Reading the interface of a minibinder and a HEPN domain-containing protein

The target, from a HEPN domain-containing protein: MKVKDCSKCRKDILKAARDEYIKSQYAILQDCAFTFAIYATVGTLTAMVRRGRSKEYIQKLFDDIVMIYDTPQLFGKDISVGDLKRSLEKEYGIDFNRINVHIEDEKAFIKSLNEGEKNGTNRT

The starting design, a 73-residue minibinder with four helices: SARRRFADRVLRLLGLSEEQVREAARFIADYAEEKSGRRPTRKDNLLAFARFLERYSDARELVAQFYRWIASQ

Predicted starting complex, target first:
């Protein structure tokens, strides 16, 4: 163990601290992205519940959404999310500007995720 | 971890370049700390992330991907 403090040692310590800070910030970003994806997925699945879809259908849809995220080849290498968005606008008349109203009440969303207050009690 | 691998895929699907991912991480850290005036909580970070998404139109496309798949049923 050493308590030696020199100019070179300070540079190495500062670099290590900066690297650890960047790693922790990236982990935070990953947590945020994951939470947002869950938020968006819950909204989509809930819409299908409101349309009267069965529990089995909802589970299959969720599995398919997860599979799409894990299967880049389903979209091809030259197809971006932007390309898919434009296709939906053109072929189905979807107006995605209606979605960009705002992200409201993230506190309530986070609370439901952390406290387990979701109505996911219908297990078999 | 599977949760982190999923999060990375979500970021990629949002269309963020590697540089934009680094920018997002820095924005979240700076915005959350500045607004809270202390060490950010998870809530502070999520709020900052939401503000970052409002700055980048590509964040809007996550929902478009879900809608395209559903609409094709």
């Amino acid at each position: 163990m050493k308590v030696k403090d020199c100019s070179k040692c300070r540079k190495d310590i500062l670099k290590a601290a900066r690297d650890e800070y960047i790693k922790s910030q990236y982990a935070i970003l990953q947590d945020c992205a994951f939470t947002f994806a869950i938020y968006a997925t819950v909204g989509t699945l809930t819409a299908m519940v409101r349309r009267g879809r069965s529990k089995e259908y909802i589970q299959k849809l969720f599995d398919d959404i997860v599979m799409i995220y894990d299967t880049p080849q389903l979209f091809g290498k030259d197809i971006s999310v932007g390309d898919l968005k434009r296709s939906l606008e053109k072929e189905y008349g979807i107006d995605f500007n209606r979605i960009n109203v705002h992200i409201e009440d993230e506190k309530a969303f986070i609370k439901s995720l952390n406290e387990g207050e979701k109505n996911g009690t219908n297990r078999t | 971890s599977a949760r982190r691998r999923f999060a990375d895929r979500v970021l990629r699907l949002l269309g963020l370049s590697e540089e934009q991912v680094r920018e997002a991480a820095r924005f979240i850290a700076d915005y959350a700390e500045e607004k809270s005036g202390r060490r950010p909580t998870r809530k502070d970070n999520l709020l900052a992330f939401a503000r970052f998404l409002e700055r980048y139109s590509d964040a809007r496309e996550l929902v478009a991907q879900f809608y395209r798949w559903i609409a094709s049923q």

The site is largely helical. The binder covers the target's nonpolar Leu29, Cys32, Ala33, Phe34 and Phe36, and forms salt bridges with its Asp31 and Asp70. Every structure and outcome here is computed, not measured. Each trial mutates the incumbent, the best binder so far.

Does threonine in place of Leu46 make this a better predicted binder?

Result: No, a worse one. Leu46, on helix 3, rests against the target's Cys32 and Thr35. Shorter, more polar threonine probably fills that space poorly, though the variant cannot be placed reliably enough to read its contacts.

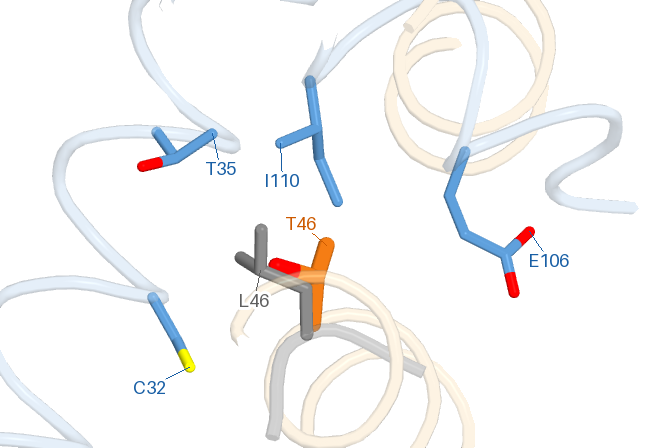
Threonine (orange) in place of Leu46 (gray), overlaid on the earlier pose, with target Cys32 and Thr35 in blue. These views use one predicted model apiece and draw its polar contacts as dashes; the description keeps to bonds found in a majority of the models.

Is proline in place of Ala64 harmful or helpful to the modelled complex?

Result: Helpful, and the mutation is kept. On helix 4, alanine has no lasting contact, whereas proline meets target Val101. The binder shifts, bringing its Leu13 against target Ser80 and letting its Glu54 hydrogen-bond to the backbone of target Ile103. This resettling may explain the gain.

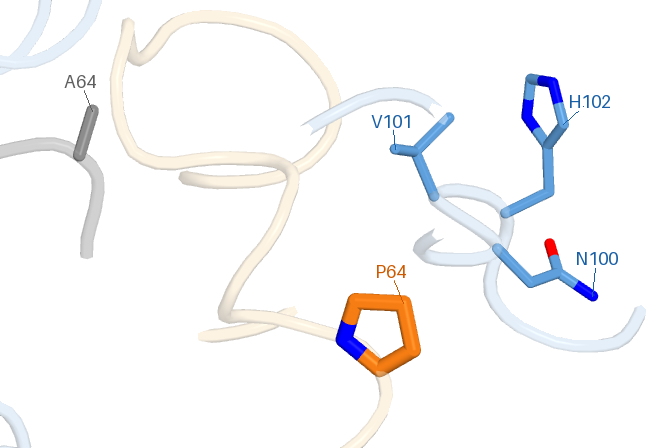
Proline in place of Ala64 near target Asn100, Val101 and His102, with the old binder overlaid on the new pose.

Do methionine in place of Phe66 and tryptophan in place of Tyr67 improve predicted affinity?

Result: No, it drops. On helix 4, Phe66 spans target Thr35, Phe36 and Tyr39, while methionine reaches only Phe36. Tryptophan keeps target Phe109 but trades Ile103 for Ile110, and the binder moves. This trial cannot divide the blame.

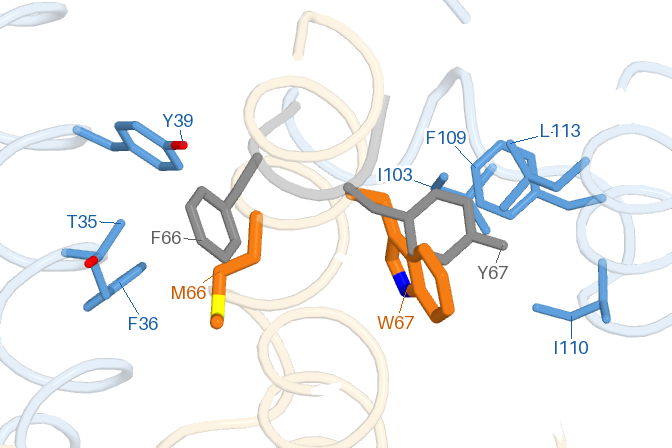
Methionine and tryptophan in place of Phe66 and Tyr67, near target Phe36, Tyr39, Ile103 and Phe109.

Is the variant with methionine in place of Leu47 predicted to bind more strongly?

Result: No, it appears comparable, and the incumbent stays. Neither side chain consistently reaches the target from this helix 3 position, which may be why the swap matters little.

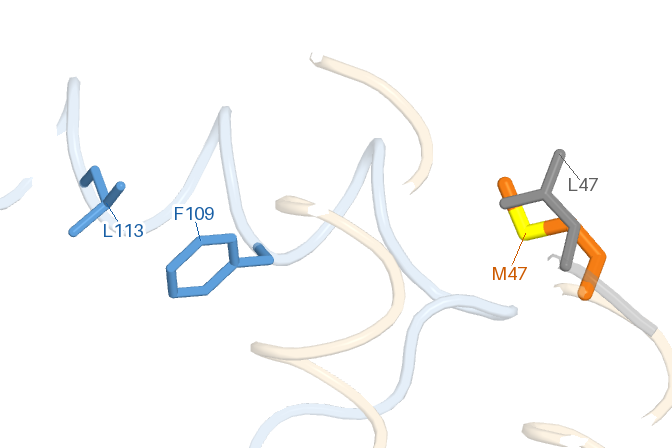
Methionine in place of Leu47, with target Phe109 and Leu113.

Do arginine in place of Glu54 and tyrosine in place of Asp58 make a better predicted binder?

Result: No, a worse one. Arginine gives up the hold that Glu54, on helix 3, has on target His102 and Ile103. In the following loop, Asp58 lies against target Val81 and Gly82 and makes a backbone hydrogen bond to Lys85, which tyrosine only grazes. The binder also shifts, and either mutation could be responsible.

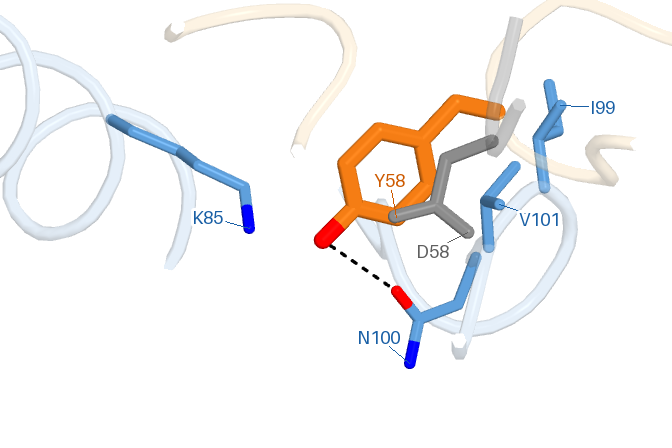
Tyrosine in place of Asp58 near target Lys85 and Ile99, with the old binder overlaid on the new pose.

Is valine in place of Leu53 harmful or helpful to the modelled complex?

Result: Neither; roughly neutral, so leucine stays. From helix 3, leucine leans on target Phe36, which the shorter valine hardly reaches. Other binder residues also cover that ring and may cushion the loss.

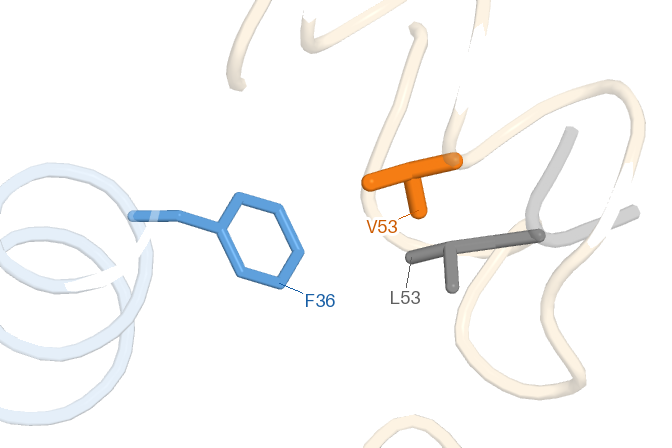
Valine in place of Leu53, beside target Phe36.

Can you tell whether tryptophan in place of Glu61 improves predicted affinity?

Result: It holds steady, and glutamate stays. Glu61, on helix 4, forms a salt bridge with target Lys85 and touches Phe96, Ile99 and Val101. Tryptophan retains only Phe96 and Ile99, but its broad nonpolar surface may offset the missing charge pair.

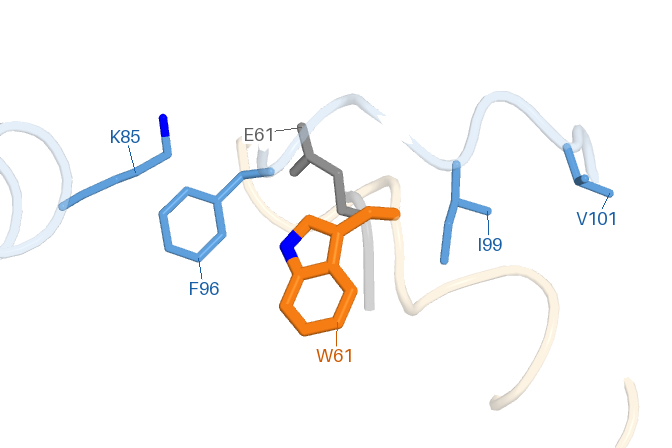
Tryptophan in place of Glu61, with target Lys85, Phe96, Ile99 and Val101.

Is the variant with isoleucine in place of Phe66 predicted to bind more strongly?

Result: No, it appears to bind more weakly. Like methionine, isoleucine keeps target Phe36 but loses Thr35 and Tyr39. Here the mutation stands alone, suggesting that the position needs the reach of an aromatic ring as well as hydrophobicity.

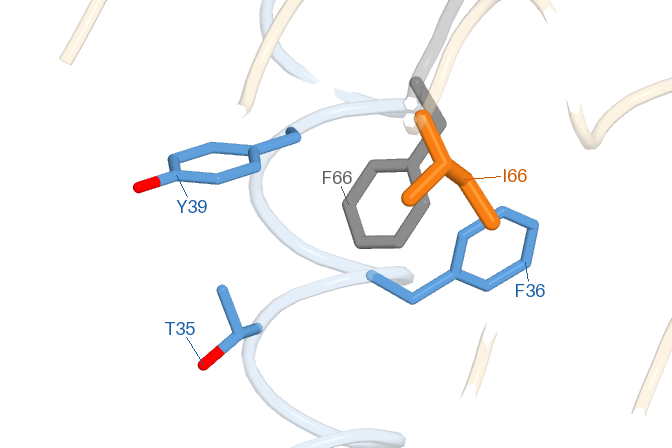
Isoleucine in place of Phe66, with target Thr35, Phe36 and Tyr39.

Does phenylalanine in place of Leu13 make this a better predicted binder?

Result: Yes, and this variant becomes the incumbent. Leu13, on helix 1, touches target Tyr69, Ser80 and Val81, with a backbone-to-backbone hydrogen bond to Val81. Phenylalanine preserves all this and also reaches Ile68 and Leu84, probably filling a hydrophobic hollow more completely.

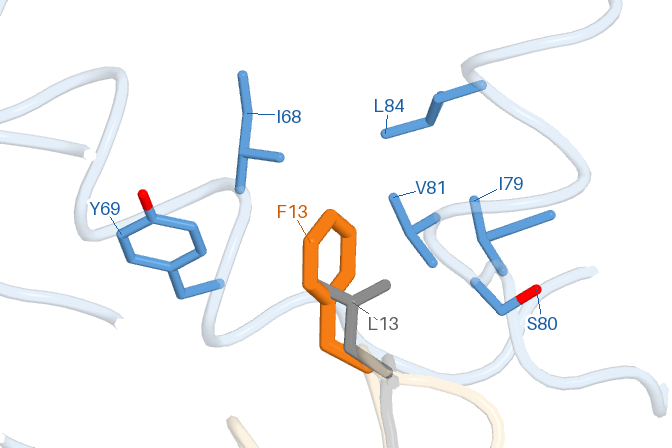
Phenylalanine in place of Leu13, among target Ile68, Tyr69, Val81 and Leu84.

Is lysine in place of Glu54 harmful or helpful to the modelled complex?

Result: Neither, and glutamate remains. In this incumbent Glu54 only brushes target Ile103, so lysine, which finds no regular partner, seems to have little to lose. That casts suspicion on tyrosine at binder position 58 in the earlier pair, although Glu54 is more engaged in that design.

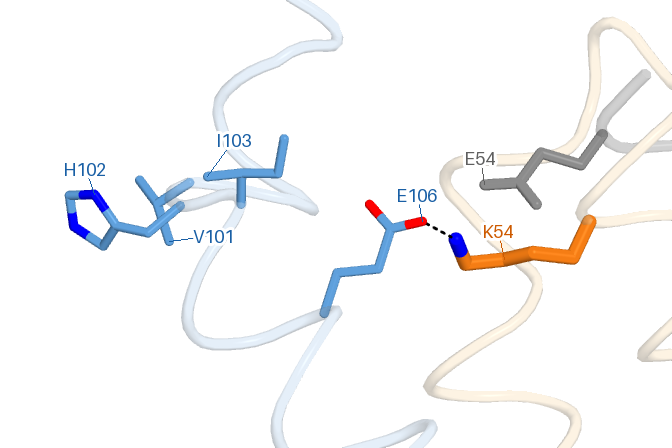
Lysine in place of Glu54, with target His102, Ile103 and Glu106.

Do glutamate in place of Asp58 and arginine in place of Gln65 improve predicted affinity?

Result: Yes, it improves, and both carry forward. The longer glutamate keeps the loop's contacts with target Gly82 and Lys85 and adds a salt bridge to Arg86. On helix 4, Gln65 merely skims target Tyr39 and Ile99, whereas arginine lies against Ile99 and hydrogen-bonds to its backbone. Extra reach plausibly helps, but neither mutation is tested alone.

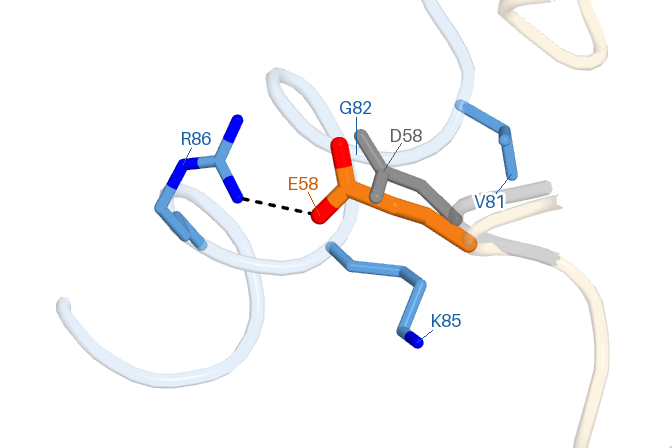
Glutamate in place of Asp58, with target Gly82, Lys85 and Arg86.

Is the variant with histidine in place of Arg3 predicted to bind more strongly?

Result: No, it appears weaker. Arg3, on helix 1, pairs with the charge of target Asp31 and lies against Phe34. Histidine holds neither contact, presumably because it is shorter and mostly uncharged.

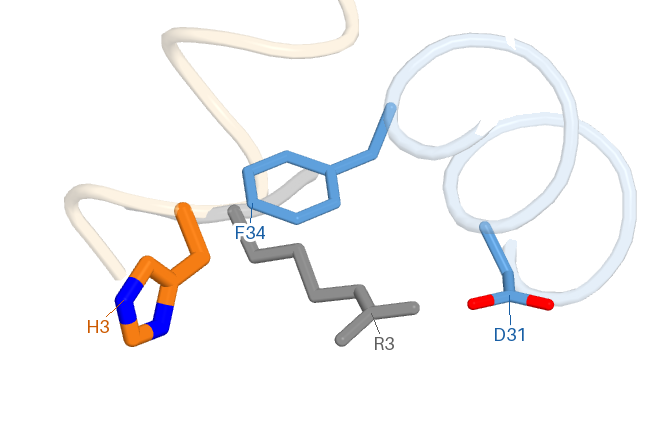
Histidine in place of Arg3, with target Asp31 and Phe34.

Do leucine in place of Phe13 and lysine in place of Tyr67 make a better predicted binder?

Result: No, a far worse one. Leucine keeps the backbone hydrogen bond but loses packing against target Ile68, Val81 and Leu84, while lysine gives up tyrosine's contact with target Ile103. Undoing the earlier gain at position 13 probably contributes, and lysine's share is unknown.

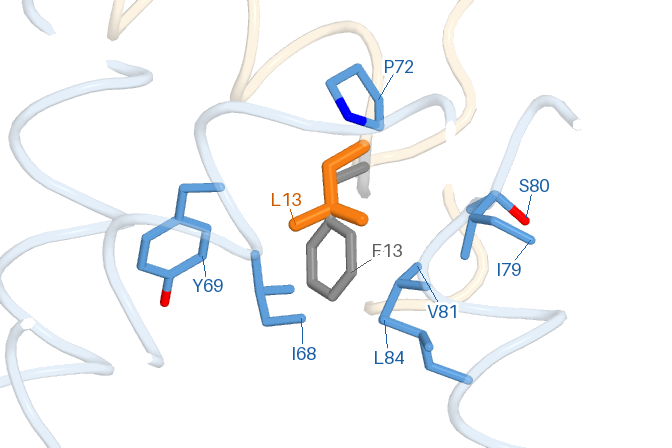
Leucine in place of Phe13, among target Ile68, Tyr69, Val81 and Leu84.

Is valine in place of Ala50 harmful or helpful to the modelled complex?

Result: Very harmful. On helix 3, alanine just grazes target Ile103 and valine makes no stable contact, a difference too small to explain the drop. Nearby, binder Arg51 and Glu54 part from target Ile103 and His102 respectively, so the branched side chain may disturb how the helix sits.

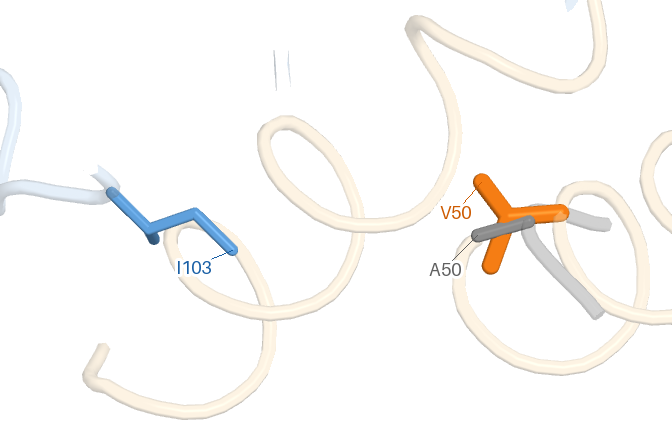
Valine in place of Ala50, with target Ile103.

Can you tell whether glycine in place of Pro64 improves predicted affinity?

Result: It is about the same, so proline stays. Proline now touches target Val101, His102 and Ile103, while glycine only skims Val101 and Ile103. New contacts from binder Arg65 and Arg68 to target Val101 may compensate. The ring thus seems dispensable, and the contacts leave its advantage over alanine partly unexplained.

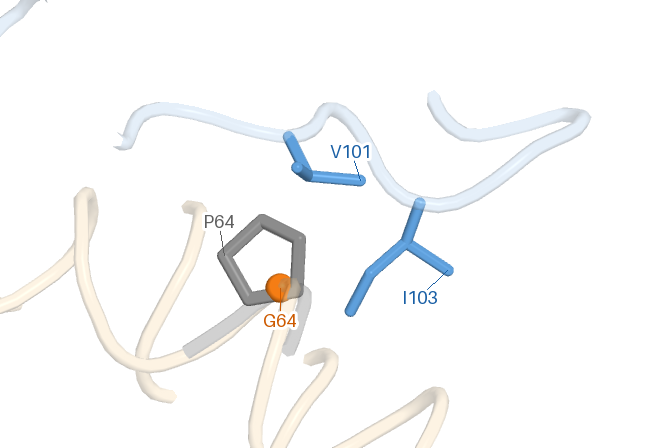
Glycine in place of Pro64 near target Val101 and Ile103, with the old binder overlaid on the new pose.

Is the variant with histidine in place of Arg12 predicted to bind more strongly?

Result: No, it appears comparable, and arginine stays. Helix 1 exchanges a salt bridge to target Asp78 for a faint touch on Ser80. Both lie in a target loop, where a charge pair may be exposed to water and worth little.

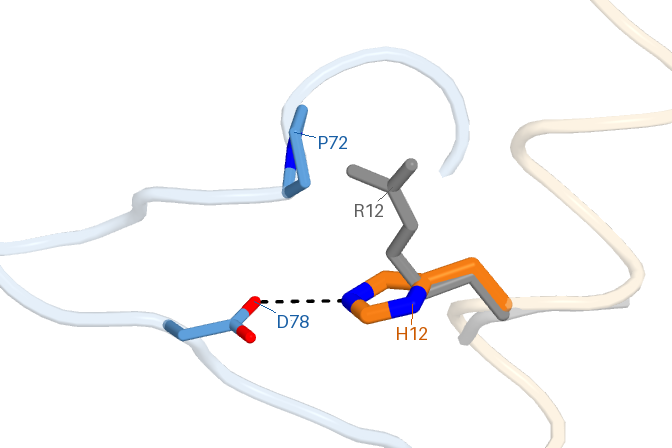
Histidine in place of Arg12, with target Pro72 and Asp78.

The best design overall carries Phe13, Glu58, Pro64 and Arg65. It is predicted to be far better than the start, with a confidently modelled interface.

Its sequence: SARRRFADRVLRFLGLSEEQVREAARFIADYAEEKSGRRPTRKDNLLAFARFLERYSEARELVPRFYRWIASQ

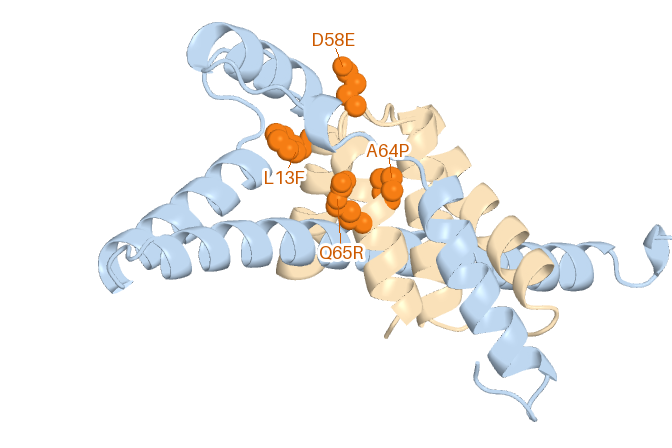
The final complex, with the target pale blue, the binder pale orange and the mutated side chains as orange spheres.

What does this target want? The predictions favor aromatic rings at binder position 13, reaching target Ile68 and Leu84, and at 66, spanning target Thr35, Phe36 and Tyr39. They favor leucine at 46 against target Cys32 and arginine at 3 beside target Asp31. Long, charged Glu58 and Arg65 are favored as a pair, and proline is preferred to alanine at 64, though glycine later serves about as well.

They argue against a nonaromatic residue at 66, a small polar one at 46, histidine at 3 and especially valine's added bulk at 50. Replacing Tyr67 or putting tyrosine at 58 is suspect, but only on the evidence of paired mutations. Binder positions 12, 47, 53, 54 and 61 each tolerate the single mutation tried, so a visible contact, even a salt bridge, need not be one that predicted binding depends on.